Engineer: The target is an S1 motif domain-containing protein from Actinomycetes.

Target sequence: MSRPEHSSHESNGAGWAEFVARHGVGDVVDGQVVSIVPFGAFVRIGDGVDGLAPKSHWQALPDLGSRIRVRIEAIDADNQRVALHPA

Starting minibinder: SNPGYIRILTIEYKKGGKPEKAIYPLPLELPDMKLGPKFKIEIYPGPPVPLTEEYIKDMEEILKDLDEEDQEILKEIIKKLKEILEEEKKQ

Predicted starting complex, target first:
């Protein structure tokens, strides 16, 4: 598996716009775990679309690089980030 | 309901020649600071994560793996975080 691509470079492009045109709060989508920290997991759910799923939503954090199902809990358009919950 | 916001500090460095990444939550009380290219702050919606002594100890442990410029930046961050924790204890 290649190193997960972090999309912080000019990540305000068409990926975010396309994502918010098609998705909203409550939707369940596929994502890939791009980072694990003691307080949760960072999950990429689209090109330029990253979110955080807090640890409190899991008994055990997922594996780095795994693909998981997540529910969109909130969308922050100013920072182009999302709040996530395991589905 | 509204999830709140979390500030995330990411530090990229090398340990034994291998690329490493350290990720920490930052309190809202920490003022914005001039950072180098190895430091990144991002904001995510989500429940706040409290500052703890354990995060500060972890930051202190990685200092030896940073170059001198990055060490000075992280030392300033650590100093301000310790001030925030000490101010909270005076309550």
């Amino acid at each position: 598996m290649s190193r997960p691509e972090h999309s912080s470079h000019e990540s305000n492009g068409a990926g975010w716009a396309e994502f918010v045109a098609r998705h909203g709060v409550g939707d369940v989508v596929d994502g890939q775990v791009v980072s694990i920290v003691p307080f949760g997991a960072f999950v990429r759910i689209g090109d330029g679309v990253d979110g955080l799923a807090p640890k409190s939503h899991w008994q055990a954090l997922p594996d780095l690089g795994s693909r998981i199902r997540v529910r969109i809990e909130a969308i922050d358009a100013d920072n182009q980030r999302v709040a996530l919950h395991p589905a | 309901s509204n999830p709140g916001y979390i500030r995330i500090l990411t530090i990229e460095y090398k340990k034994g020649g291998k690329p490493e990444k350290a990720i920490y939550p930052l309190p809202l009380e920490l003022p914005d600071m001039k950072l180098g290219p190895k430091f990144k702050i991002e904001i995510y919606p989500g429940p706040p994560v409290p500052l703890t002594e354990e995060y500060i100890k972890d930051m202190e442990e990685i200092l030896k793996d940073l170059d001198e410029e990055d060490q000075e930046i992280l030392k300033e961050i650590i100093k301000k975080l310790k001030e925030i924790l000490e101010e909270e204890k005076k309550q």

Analyst: All structures and binding effects discussed here are computed predictions, not measurements.

Engineer: What does Y44->I do in the binder's third strand?

Analyst: Y44 lies against target F42, D50, G51, L52 and R81, and hydrogen-bonds to R81. With isoleucine, predicted binding is reduced, so the starting design remains the reference. I44 still meets F42, L52 and R81, but loses D50, G51 and the hydrogen bond, while binder I43 loses target N79. Tyrosine's reach and hydrogen bonding probably both matter.

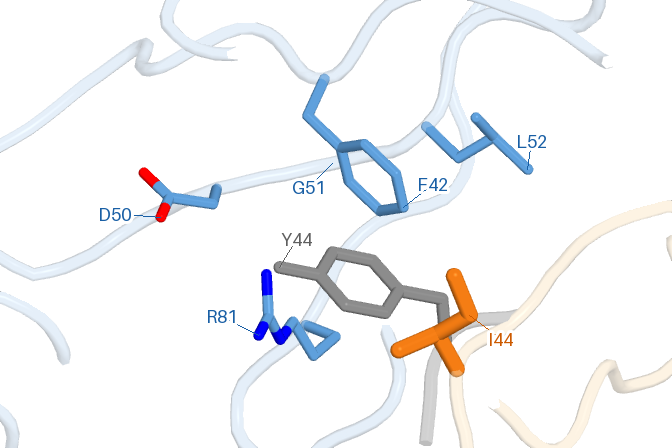
Y44->I beside target F42, D50, G51, L52 and R81, with the old side chain gray, the new one orange and target residues blue. Only one of the repeated predictions is pictured each time, with dashes for its possible hydrogen bonds; a bond that most other predictions lack is treated as absent in the text.

Engineer: And next door, P45->R?

Analyst: P45 nestles against target D76, R81, V82 and A83. The modelled interaction gets much weaker, and the variant has no reliable bound position. Arginine could in principle pair with D76, but it is probably too long for this spot, and it brings positive charge near R81.

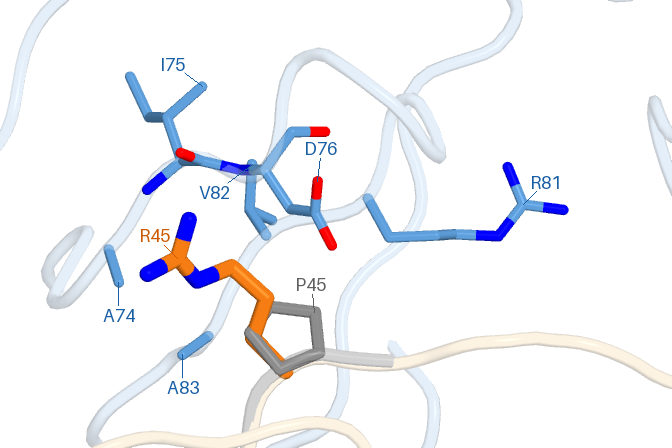
P45->R overlaid on the reference pose, near target D76, R81, V82 and A83.

Engineer: How about I6->V in the first strand?

Analyst: I6 only grazes target L52. Predicted binding is improved, and this variant becomes the reference. V6 also just brushes L52, so the contacts don't explain the gain. Valine keeps the beta branching that suits a strand, and its smaller size may fit more easily.

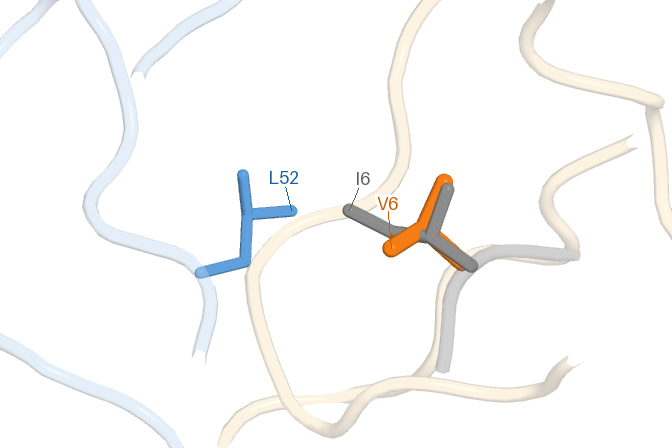
I6->V next to target L52.

Engineer: With V6 in place, what comes of I23->P?

Analyst: I23, in the second strand, covers target V37 and F42. Predicted binding is sharply reduced, and no convincing complex emerges. Proline lacks the backbone NH used in strand pairing, so it may distort the binder's sheet as well as disturb that hydrophobic contact.

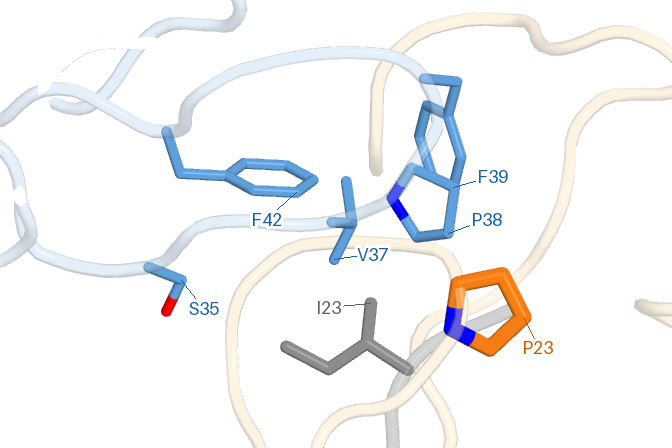
I23->P overlaid on the reference pose, near target V37, F39 and F42.

Engineer: What about Y55->A in the first helix?

Analyst: Y55 leans on P38 and F39 in a target loop. Predicted binding is essentially unchanged, and the reference keeps tyrosine. A55 makes no consistent contact with the target, which suggests that the ring's packing contributes little.

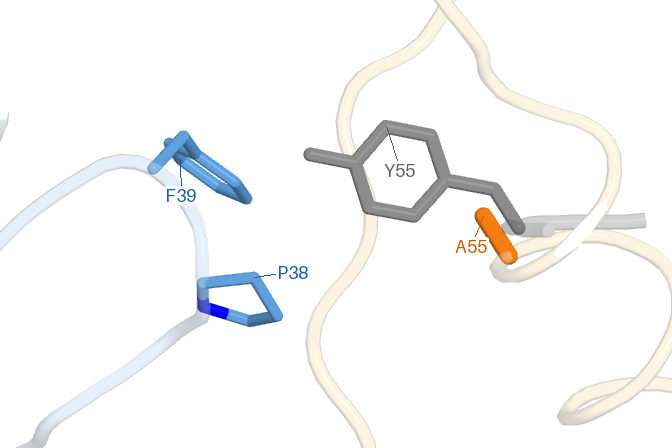
Y55->A beside target P38 and F39.

Engineer: Back in the third strand, how does E42->G fare?

Analyst: E42 forms a salt bridge with target R81. The modelled interaction gets far weaker, and the binder can no longer be placed with confidence. Losing the charge pair is a likely cause, though glycine's flexibility may also loosen the strand carrying binder Y44 and P45.

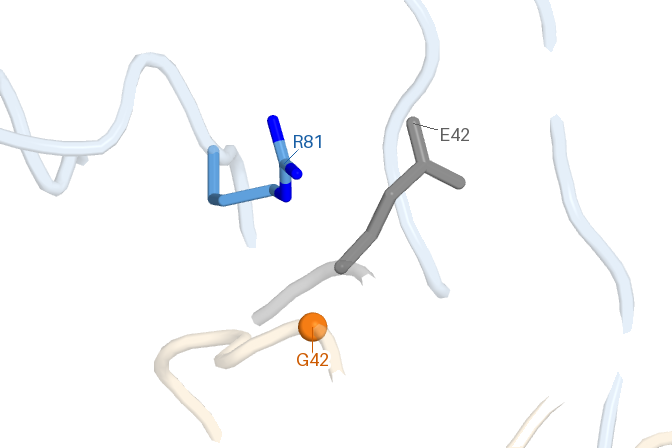
E42->G with target R81.

Engineer: What if binder position 45 becomes aromatic, with P45->W?

Analyst: That replaces the proline tucked against target D76, R81, V82 and A83. Predicted binding is greatly reduced, with no dependable docking arrangement. Since tryptophan and arginine fare alike despite their different chemistry, the likely problem is bulk, loss of proline's backbone constraint, or both.

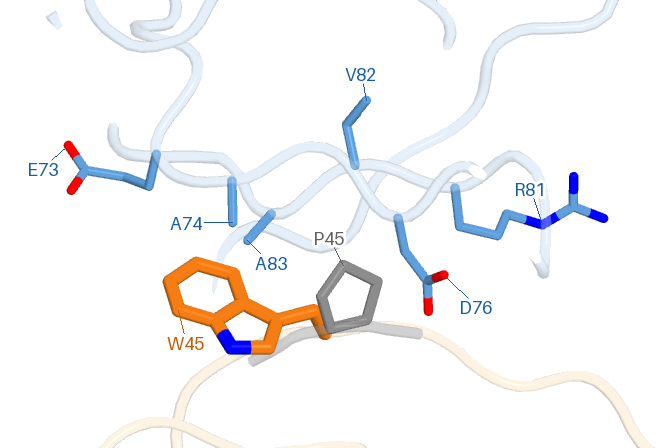
P45->W overlaid on the reference pose, near target A74, D76, R81, V82 and A83.

Engineer: And E42->D?

Analyst: This shortens the acid that pairs with target R81. The modelled interaction holds about steady, and E42 stays in the reference. D42 still makes the salt bridge. Taken with the glycine variant, that suggests the negative charge matters more than the exact length of the side chain.

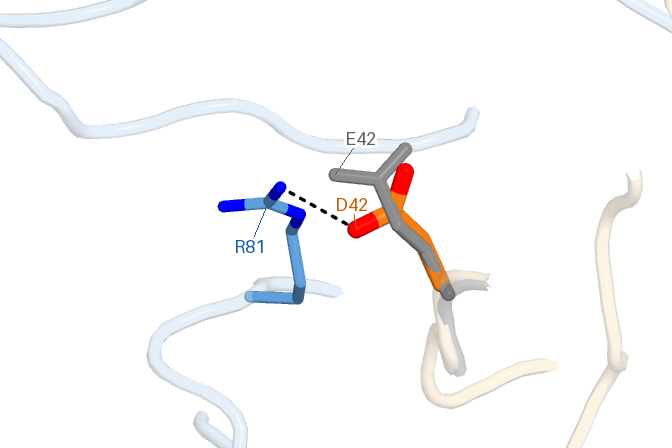
E42->D with target R81.

Engineer: What happens with Y5->K in the first strand?

Analyst: In the reference, Y5 makes only glancing contact with target D76. Predicted binding stays much the same, so the edit is not carried forward. K5 forms a salt bridge with D76, and binder V6 settles against target L52. The cost of taking the charges out of water and restraining lysine may offset the new attraction.

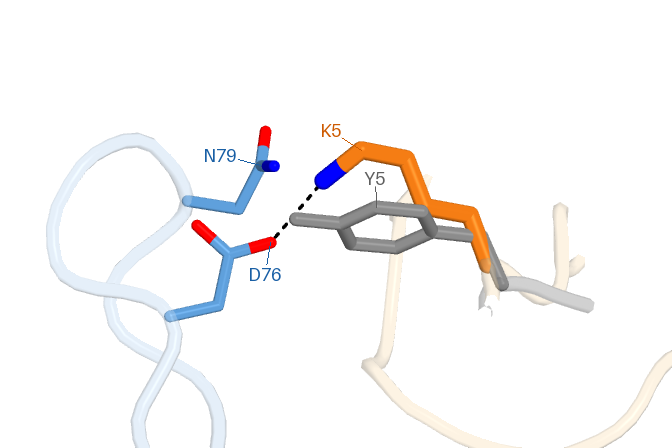
Y5->K near target D76 and N79.

Engineer: How does Y44->T compare with the reference?

Analyst: Y44 spans target F42, D50, G51 and L52, and both touches and hydrogen-bonds to R81. Here the modelled interaction gets much weaker. T44 retains only F42 and L52, while binder I43 loses target N79 and binder Y55 loses target F39. Threonine is smaller and more polar than isoleucine and no longer reaches R81, which may explain its larger penalty.

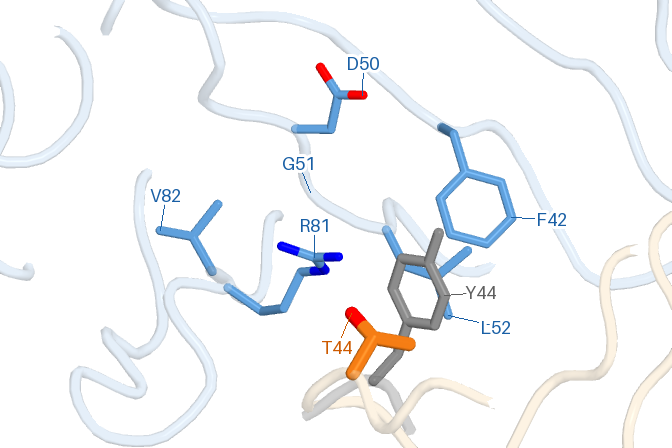
Y44->T among target F42, D50, G51, L52 and R81.

Engineer: What does I8->V do?

Analyst: I8, in the first strand, sits against the rings of target F39 and F42. There is no appreciable change in predicted binding, and the reference keeps I8. V8 holds F42 but loses F39, while binder V6 gains packing against target L52. Either this F39 contact is dispensable or the new packing may compensate.

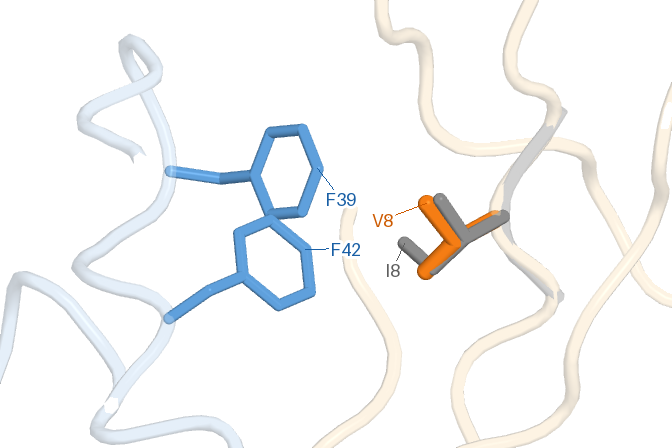
I8->V beside target F39 and F42.

Engineer: And V6->K, in the same strand?

Analyst: The reference's V6 only skims target L52. Predicted binding is severely reduced, leaving the binder's placement uncertain. Isoleucine and valine are both accommodated, so lysine probably puts a long, charged chain into a confined, nonpolar space. Even a position with little target contact can be restrictive.

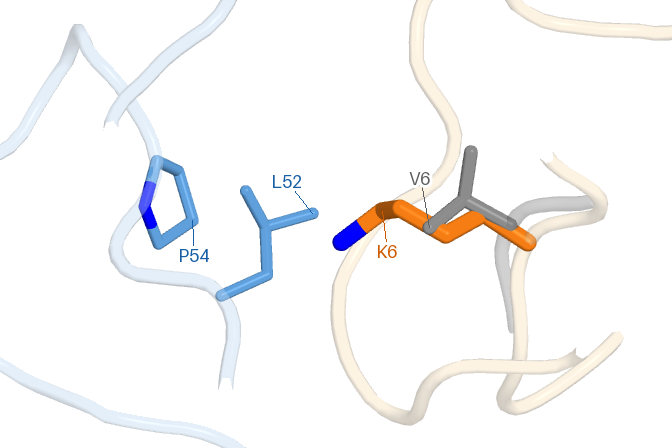
V6->K overlaid on the reference pose, near target L52 and P54.

Engineer: What about I8->L?

Analyst: This swaps the isoleucine touching target F39 and F42 for its isomer. The modelled interaction gets weaker. L8 still touches both rings, so the contacts alone don't account for it. Because valine is tolerated, the position may prefer beta branching, which supports a strand and keeps bulk near the backbone.

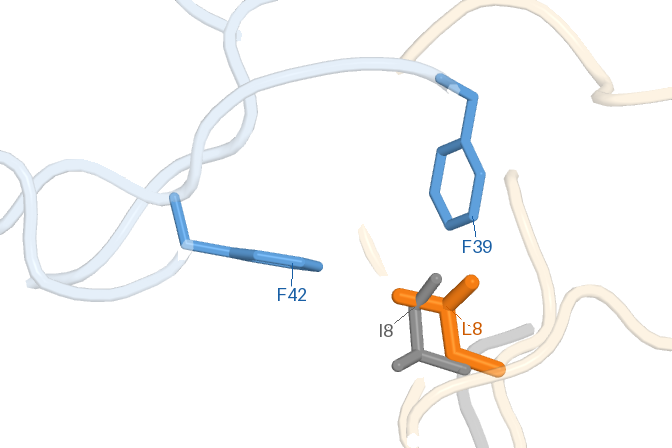
I8->L beside target F39 and F42.

Engineer: How does G46->A turn out?

Analyst: G46, in the loop after the third strand, scarcely reaches target A83. The modelled interaction gets stronger, and A46 joins V6 in the reference. Alanine now rests against target L52. Its methyl group probably adds hydrophobic packing, and it may also steady the loop beside binder P45.

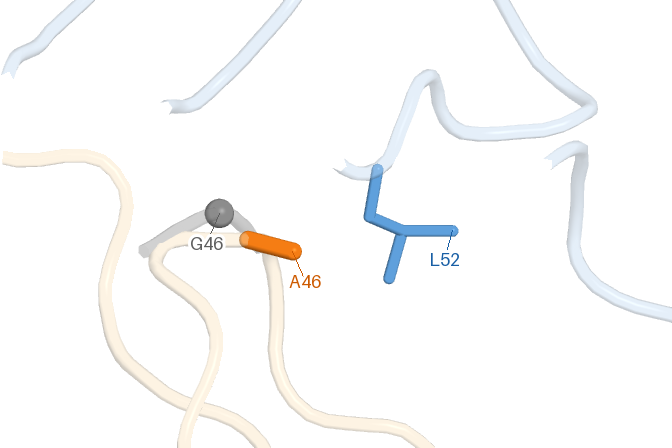
G46->A next to target L52.

Engineer: On that reference, what does Y55->M do?

Analyst: Y55 here contacts target F39. Predicted binding is about the same, so tyrosine stays. M55 finds no lasting contact with the target. As with alanine, the ring's loss has little effect, suggesting that this helix position is peripheral.

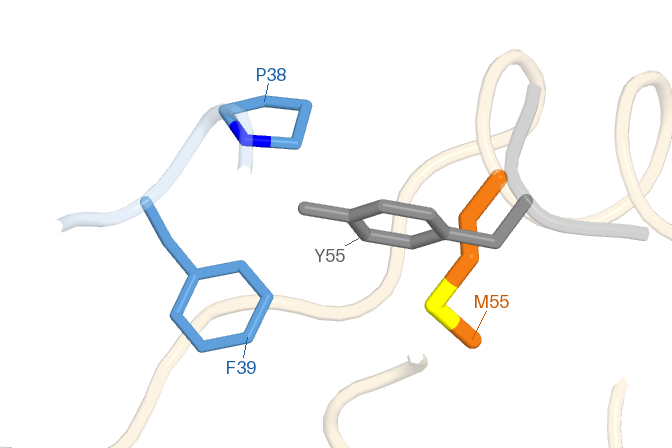
Y55->M beside target P38 and F39.

Engineer: And P25->Y in the second strand?

Analyst: P25 lies against target F39. With tyrosine, predicted binding is greatly reduced, and no trustworthy bound arrangement appears. Although aromatic rings can stack, there is probably too little room here, and proline may also help shape the binder's backbone.

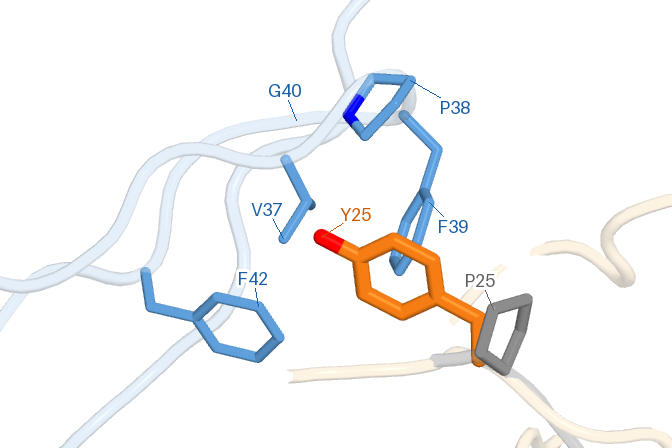
P25->Y overlaid on the reference pose, near target V37, P38, F39, G40 and F42.

Engineer: Which design comes out best overall?

Analyst: The one carrying I6->V and G46->A. Its predicted binding is improved over the start, and its interface is modelled with confidence.

Final sequence: SNPGYVRILTIEYKKGGKPEKAIYPLPLELPDMKLGPKFKIEIYPAPPVPLTEEYIKDMEEILKDLDEEDQEILKEIIKKLKEILEEEKKQ

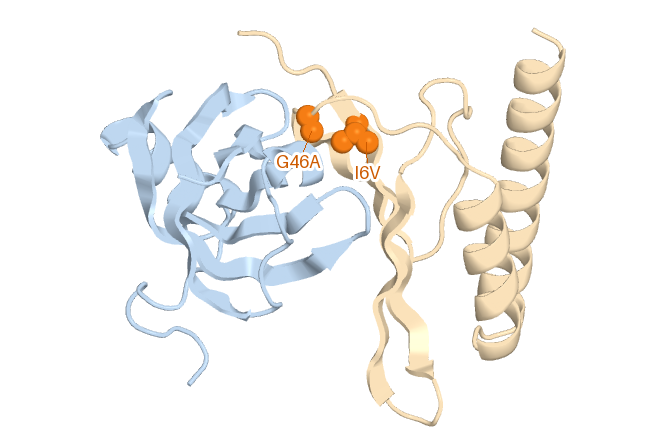
The final complex, with the target pale blue, the binder pale orange and the side chains from I6->V and G46->A as orange spheres.

Engineer: So what does this target want from a binder?

Analyst: The predictions favor an interface built around the binder's third strand and the following loop. That means an acid at 42 to pair with target R81, and tyrosine at 44 to reach from target F42 and L52 to D50, G51 and R81. Compact proline at 45 fits against target D76 and R81 through A83, and alanine at 46 meets target L52.

Around target V37, F39 and F42, they favor modest nonpolar side chains on the binder: isoleucine or valine at 8, isoleucine at 23 and proline at 25. Valine does best of the residues tried at binder position 6, while 5 and 55 tolerate the edits made there.

They disfavor removing the acid at 42, shrinking Y44, placing bulky residues at 25 or 45, and introducing proline at 23, lysine at 6 or leucine at 8.